Engineer: The target is phosphoglycerate mutase from Bacillota, possibly just one domain of it, and the binder is a helical minibinder of 64 residues.

Target sequence: MKILYLMRHGQTLFNVEHKVQGWCDSPLTPLGIAQAEAASQYFDDNHITFDHCYSSTSERACDTLEIVTHHQYPYIRLKGLKEWNFGRFEGMDEFLNPPLPYGDFFVPYGGESQNELQKRVVETLTQVMEQDDHQSVLAVSHGAAVANFIRAFGDYNKKQLKKGIKNCTVFKLSFEDGHFCLLDYYEPDFEI

Starting binder sequence: QTLAESLRGDSSPEAIRMVAARLLELLQLLRSSNGTPADLDEFVIAREQLVQNGAFDEARKDLR

The predicted pose of the binder on its target:
Amino acid sequence: MKILYLMRHGQTLFNVEHKVQGWCDSPLTPLGIAQAEAASQYFDDNHITFDHCYSSTSERACDTLEIVTHHQYPYIRLKGLKEWNFGRFEGMDEFLNPPLPYGDFFVPYGGESQNELQKRVVETLTQVMEQDDHQSVLAVSHGAAVANFIRAFGDYNKKQLKKGIKNCTVFKLSFEDGHFCLLDYYEPDFEI
Amino acid sequence: QTLAESLRGDSSPEAIRMVAARLLELLQLLRSSNGTPADLDEFVIAREQLVQNGAFDEARKDLR
Repeated sequence: MKILYLMRHGQTLFNVEHKVQGWCDSPLTPLGIAQAEAASQYFDDNHITFDHCYSSTSERACDTLEIVTHHQYPYIRLKGLKEWNFGRFEGMDEFLNPPLPYGDFFVPYGGESQNELQKRVVETLTQVMEQDDHQSVLAVSHGAAVANFIRAFGDYNKKQLKKGIKNCTVFKLSFEDGHFCLLDYYEPDFEI
Repeated sequence: QTLAESLRGDSSPEAIRMVAARLLELLQLLRSSNGTPADLDEFVIAREQLVQNGAFDEARKDLR
């Protein structure tokens, strides 16, 4: 049974400032670093190791993966794991966004549709998990990318996502015959 | 010329109130499927005017 550990990056400056952050980027905060360290400890405490590691090409995801893996694992950066491209909304205040679901809202502004986002993340992670010797894989991606990926696999996954995705949440998924199934999740516990 | 464009650079309290009211109208359009890229262009101008005059935080209190 192949396992994917799929996680959202740690808190960033734009998360704190409530700015739209898709293909634009901002640095991890001290809390974001602590969240990544907590996720690292979760993997260590459960004796979870990875034979392959992947991140989105966004620096916030790369930095999160490097912390989580104690800077000790090689990893491959995949553009297919990037967050939703919000087009002209990138860097703007989050209160500009419409109510969920976003659907095609960002397309006239140079962004992606929801279907385009879901398709590329599903295709990317399916291609990763179909490779030989990929039995325990870490992938670091983003909130909406992960949420739309998991929603592709039925109503059970939708129920798990009703609570929203916190920074550095880790989803454990099995992969078999082109299908993912959500087995469990971990949310880092933080005291401020 | 849009309202925000016509008032660009005008720091009077009356102009600032007009731009703030327009900002709220534009936000409602942009959040809906009725907004356009031109509405976003005007929103950017309106926001810059309010920020430059220290009025944006007050104007946006009604947006939550």

What is the site like?

Analyst: It includes the target's F95, L96 and F105, which lie in helices, and loop residues such as R88, F89, M92, D93 and Y109. All structures and effects on binding here are computed predictions, not measurements.

Engineer: The starting design is our baseline, and any candidate that beats it takes over. What happens with S33G, at a binder loop serine that has no consistent contact with the target?

Analyst: Predicted binding is improved, so S33G enters the baseline. The glycine only grazes the target's F105, which hardly explains the gain. It may let the loop adopt a backbone shape that is less comfortable for serine.

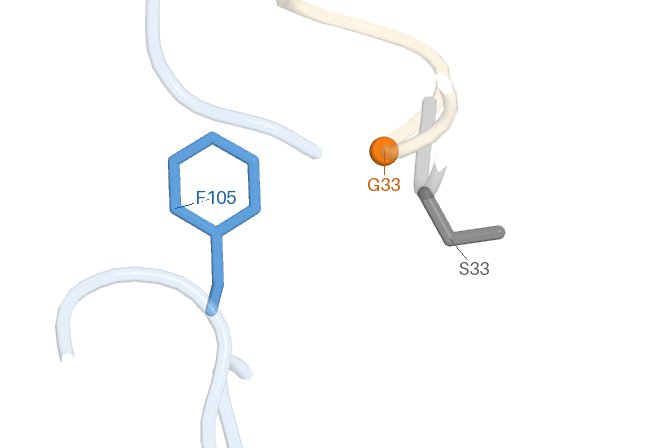
S33G is shown near the target's F105, with the old side chain in gray, the new residue in orange and target residues in blue. Here and below, any dashes link polar atoms that lie close in one sampled model; the text follows the consensus of the predictions, so the two can differ.

Engineer: In helix 2, the binder's R31 hydrogen-bonds to the backbone of the target's F95 and rests against L96. How does R31V fare?

Analyst: It comes out far behind in the prediction, and R31 stays. The candidate cannot be placed reliably on the target. Valine is short and its side chain cannot donate a hydrogen bond, so losing the link to the target's backbone is a likely cause.

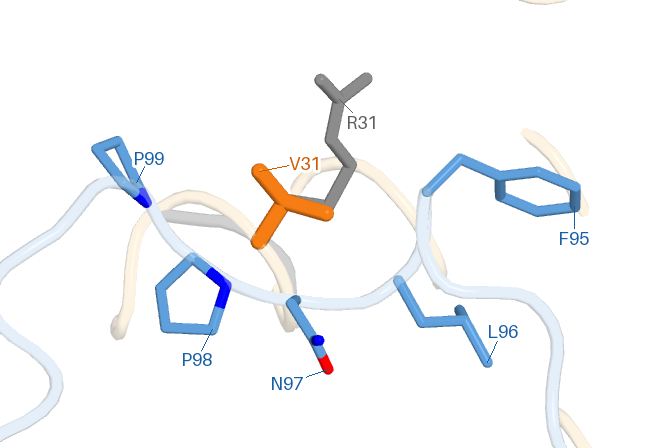
R31V is laid onto the baseline's pose, beside the target's F95, L96, N97, P98 and P99.

Engineer: What about R31H, with histidine replacing that same arginine next to the target's F95 and L96?

Analyst: Predicted binding is essentially unchanged, so the baseline keeps arginine. Histidine hydrogen-bonds to the target's backbone at F95 and N97 and lies against P98. This suggests that donating a hydrogen bond matters more here than arginine's length or full positive charge.

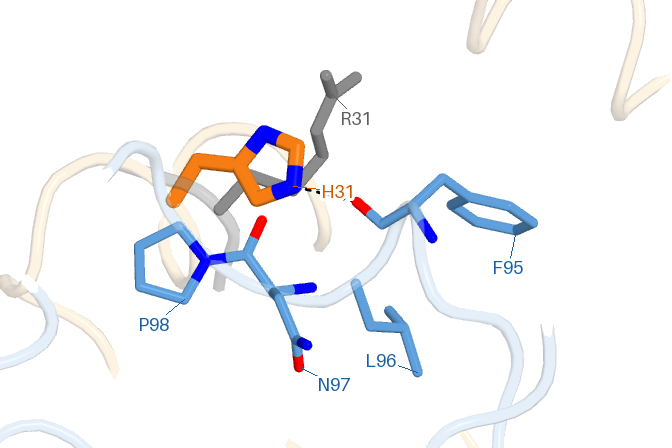
R31H appears with the target's F95, L96, N97 and P98.

Engineer: And R31M, which puts a long, flexible, nonpolar side chain where arginine meets the target's F95 backbone and L96?

Analyst: Predicted affinity is much lower, and the replacement is dropped. No dependable binding arrangement emerges. Methionine could imitate arginine's hydrocarbon stem but not its polar tip, so together with valine and histidine it points to a need for a hydrogen-bond donor.

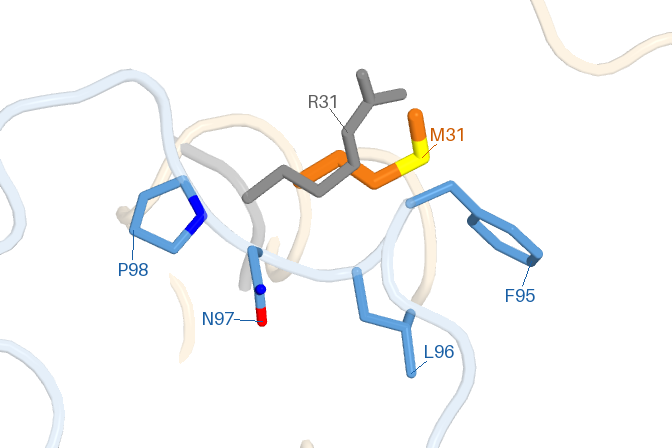
R31M is drawn beside the target's F95, L96, N97 and P98.

Engineer: Also in helix 2, the binder's L27 sits against the target's F95 and L96. What does L27E do?

Analyst: That candidate is predicted to bind far more weakly, so leucine remains. Its position on the target is uncertain. Burying a carboxylate against nonpolar side chains probably costs glutamate its surrounding water without supplying a partner in return.

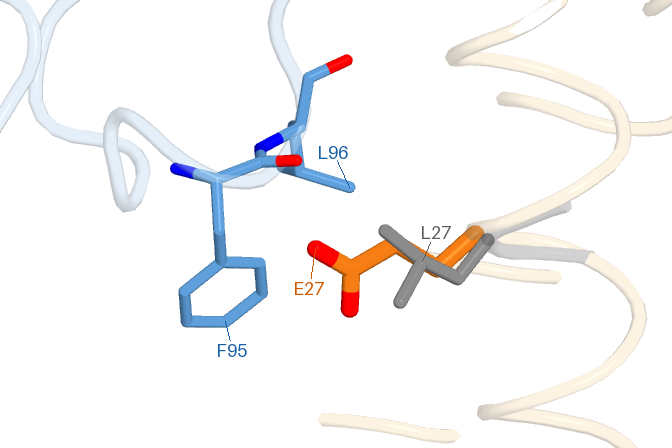
L27E is superimposed on the baseline's pose, with the target's F95 and L96.

Engineer: The binder's L40, in helix 3, touches the target's R88, F89, M92 and Y109. How does L40V compare?

Analyst: It is expected to reduce affinity sharply, and L40 is kept. The prediction offers no trustworthy placement for it. Valine is still hydrophobic, but it is shorter and less suited to a helix, so it may fail to fill the space among those target residues.

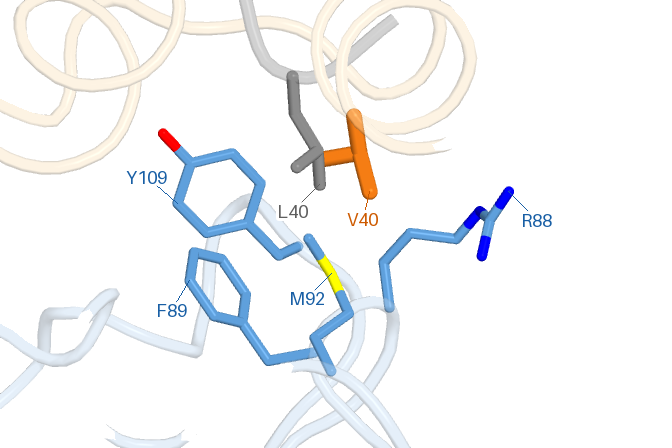
L40V is shown among the target's R88, F89, M92 and Y109.

Engineer: On the same binder helix, F43 leans on the target's L96. What comes of adding a hydroxyl with F43Y?

Analyst: Predicted affinity is much higher, and F43Y joins S33G in the baseline. Tyrosine rests on the target's L96 just as phenylalanine does, so the contacts don't explain the gain. The hydroxyl might suit a partly polar environment, but no specific hydrogen bond is evident.

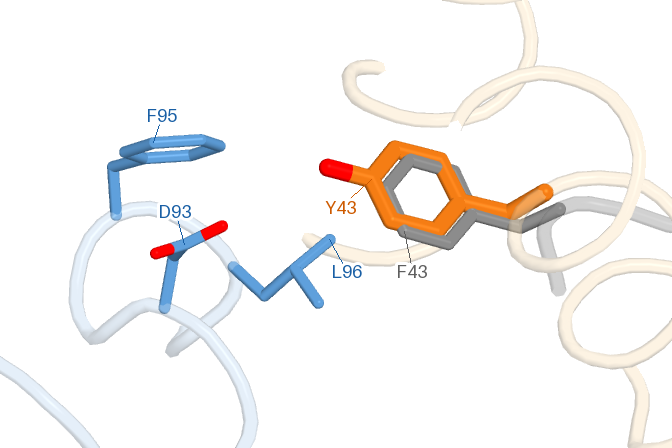
F43Y appears alongside the target's D93, F95 and L96.

Engineer: The binder's D41, also in helix 3, forms a salt bridge with the target's R88. What is the result of D41E?

Analyst: Predicted binding is greatly reduced, so aspartate stays. The candidate has no well-defined position on the target. Glutamate keeps the charge but adds a methylene group, which suggests that the salt bridge depends on reach and geometry as well as charge.

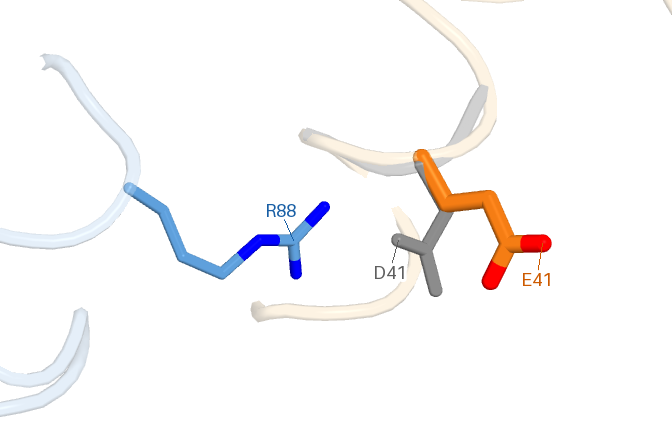
D41E is laid onto the baseline's pose, next to the target's R88.

Engineer: Back in helix 2, the binder's L30 just brushes the target's L96, F105 and Y109. Where does L30F land?

Analyst: It comes out ahead in the prediction and is carried forward. The ring settles against the target's F89, L96 and F105. Elsewhere, the backbone of the binder's T36 gains a hydrogen bond to the target's Y109, and the binder's P37 now meets the target's P108. The larger side chain plausibly fills a hydrophobic gap and helps seat the neighboring loop.

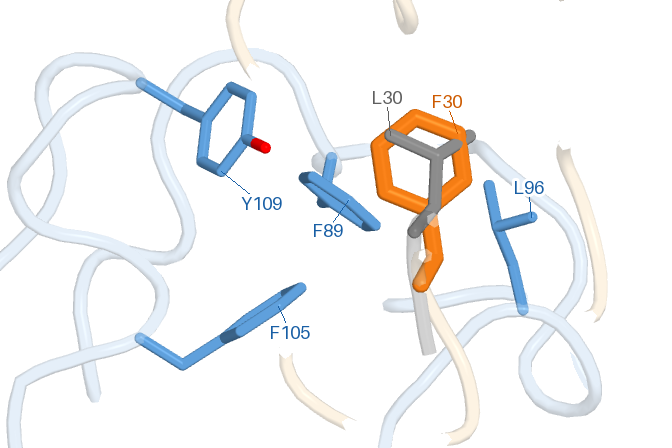
L30F is drawn with the target's F89, L96, F105 and Y109.

Engineer: In helix 4, the binder's R60 lies against the target's F95. What about R60T?

Analyst: This candidate is predicted to bind more tightly and becomes the baseline. Threonine also touches the target's F95, so the contacts leave the reason open. Perhaps a compact, uncharged side chain gives up less freedom of movement to make that contact.

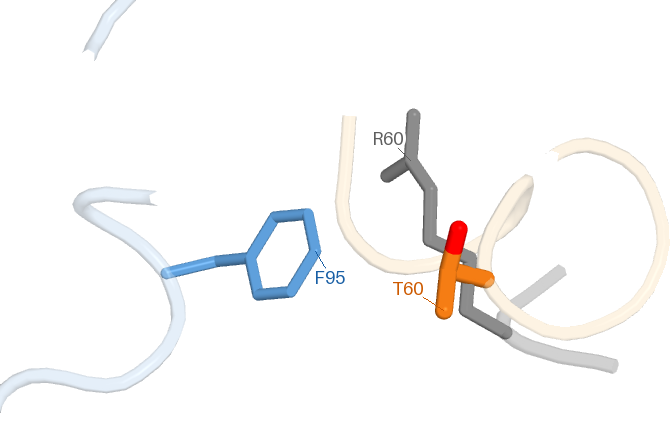
R60T is shown next to the target's F95.

Engineer: The binder's A4, in helix 1, makes no lasting contact with the target. Does A4V change anything?

Analyst: Predicted affinity is about the same, and alanine is retained. Valine doesn't engage the target either, so its extra bulk presumably has nothing to act on across the interface.

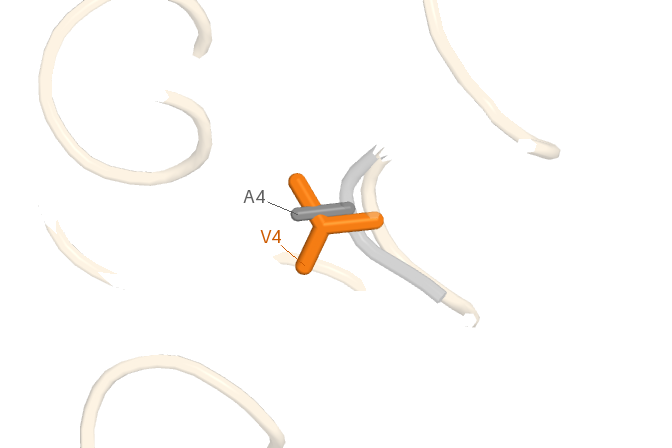
A4V is shown with no target residue near enough to draw.

Engineer: The binder's R47, in helix 3, makes a salt bridge with the target's D93 but also sits near the target's positively charged K19. What happens when R47E reverses the charge?

Analyst: It comes out roughly level in the prediction, so R47 stays. The salt bridge is gone and glutamate lies near the negative D93, while the binder's Y43 picks up contact with the target's M92. Either charge faces a like charge here, so gains and losses may cancel.

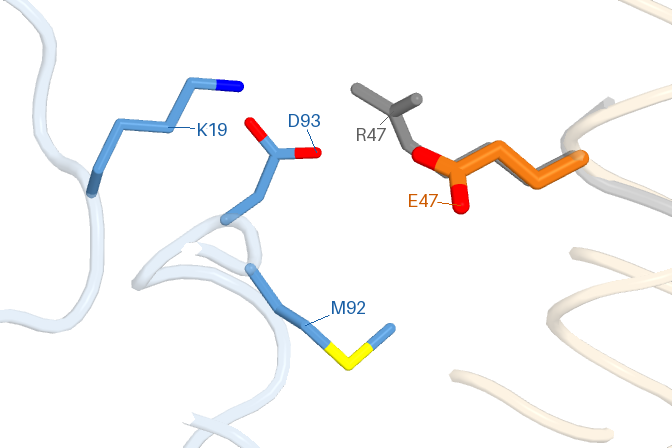
R47E appears with the target's K19, M92 and D93.

Engineer: The binder's F30 now rests against the target's F89, L96 and F105. How does F30M do?

Analyst: Predicted affinity is lower, and the baseline keeps phenylalanine. Methionine still reaches the target's F89 and L96 but trades F105 for Y109. Since leucine and methionine both trail phenylalanine, a broad, rigid ring seems to fit this aromatic patch better than an aliphatic chain.

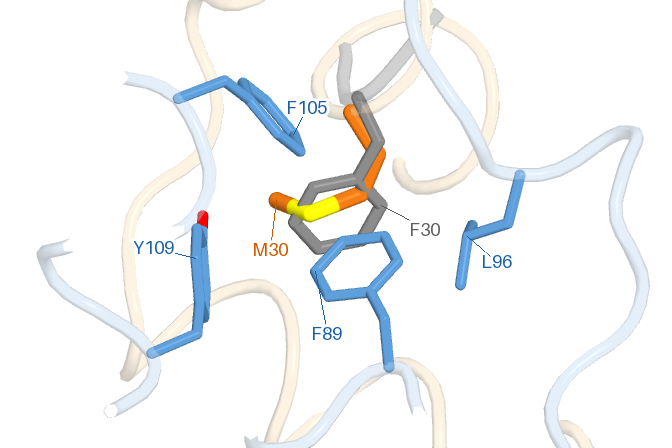
F30M is shown among the target's F89, L96, F105 and Y109.

Engineer: Q28 is in the binder's helix 2 as well, without any stable target contact. What does Q28R give?

Analyst: Predicted binding is effectively unchanged, and glutamine remains. Arginine finds no regular partner on the target, probably because this position points away from the site even though the adjacent L27 faces it.

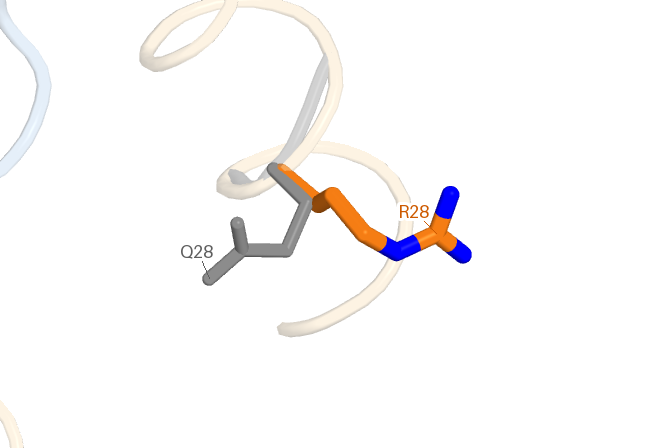
Q28R is pictured with no target residue within drawing range.

Engineer: The binder's Y43 lies on the target's L96. What if Y43A trims it to a methyl group?

Analyst: That replacement is expected to reduce affinity greatly, so tyrosine is kept. Alanine makes no sustained contact with the target. A large ring is probably needed to reach across from helix 3, although reach alone doesn't account for tyrosine's advantage over phenylalanine.

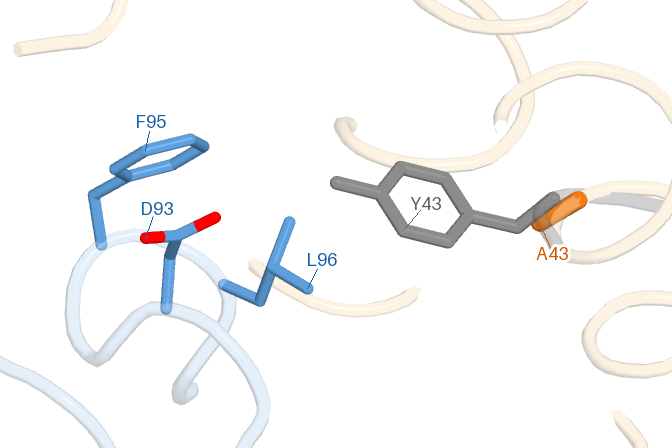
Y43A is drawn beside the target's D93, F95 and L96.

Engineer: In the loop after helix 2, the binder's N34 lightly touches the target's F105 and Y109. How does N34L turn out?

Analyst: Predicted affinity holds about steady, and asparagine stays. Leucine only skims the same target residues. It seems that added hydrophobicity offers little when the side chain isn't placed to bury it.

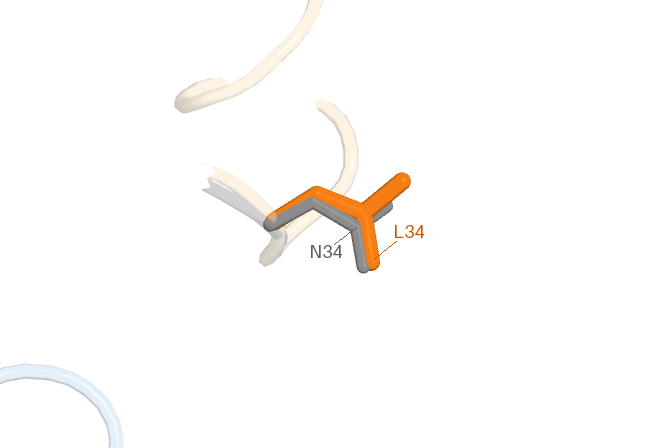
The close-up of N34L includes no target residues.

Engineer: Returning to the binder's Q28, which has no regular target partner, what about a negative charge with Q28E?

Analyst: It is neither clearly ahead nor behind in the prediction, so the baseline stands. Glutamate also stays out of steady contact. With neutral, positive and negative side chains faring alike, charge appears to matter little here.

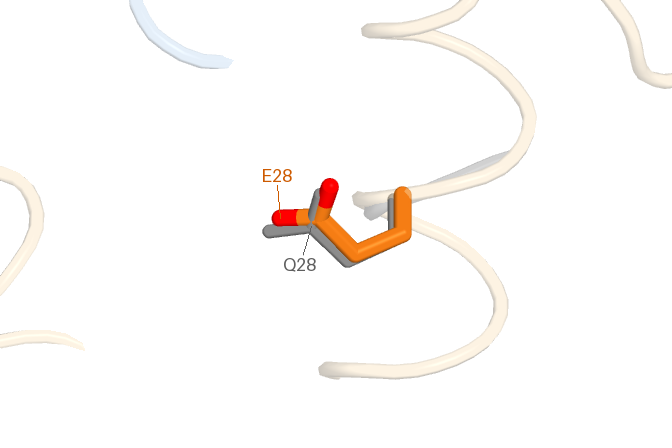
Q28E is shown with no target residue close enough to appear.

Engineer: The binder's T2 is in the loop at the start of the chain and has no persistent target contact. What does T2S do?

Analyst: Predicted binding is about unchanged, and threonine is retained. Serine likewise leaves the target alone, so the lost methyl group probably plays no part in the interface.

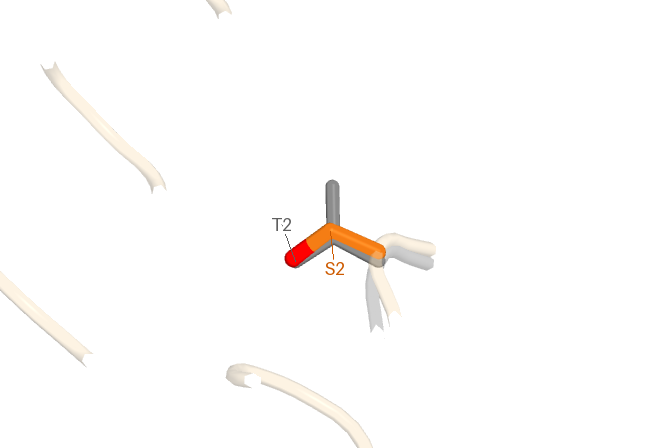
T2S is pictured without any target residue nearby.

Engineer: Which design is best overall?

Analyst: The baseline carrying S33G, F43Y, L30F and R60T. It is predicted to bind far more tightly than the starting design, and its interface is modelled with confidence.

Final binder sequence: QTLAESLRGDSSPEAIRMVAARLLELLQLFRSGNGTPADLDEYVIAREQLVQNGAFDEATKDLR

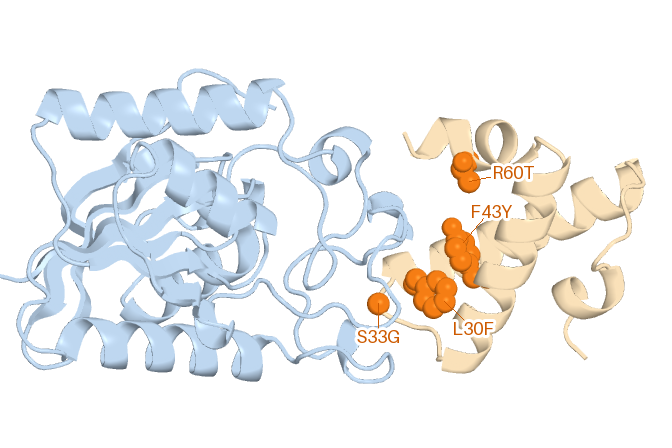
The whole final complex is shown with the target in pale blue, the binder in pale orange and the side chains that differ from the start as orange spheres.

Engineer: So what does this target want from a binder?

Analyst: The predictions favor close, mostly hydrophobic coverage of the target's F95 and L96. The binder's L27 touches both, while its F56, T60, L63 and R64 gather around F95, with threonine preferred to arginine at position 60. Aromatic rings do best at binder positions 30 and 43: phenylalanine at 30, against the target's F89, L96 and F105, and tyrosine at 43, against L96. Position 40 favors leucine's reach into the space among the target's R88, F89, M92 and Y109.

Around that core, they favor a hydrogen-bond donor at binder position 31, arginine or histidine, for the target's F95 backbone, and aspartate at 41 for the target's R88. Glycine is preferred to serine at 33, in a binder loop whose G35 and T36 make backbone hydrogen bonds to the target's Y109. The replacements at binder positions 2, 4, 28, 34 and 47 make little difference.

The predictions argue against a negative charge at binder position 27, an aliphatic chain at 30, a nonpolar side chain at 31 and a small one at 43. Even conservative changes in length, shorter at 40 or longer at 41, are expected to reduce affinity sharply.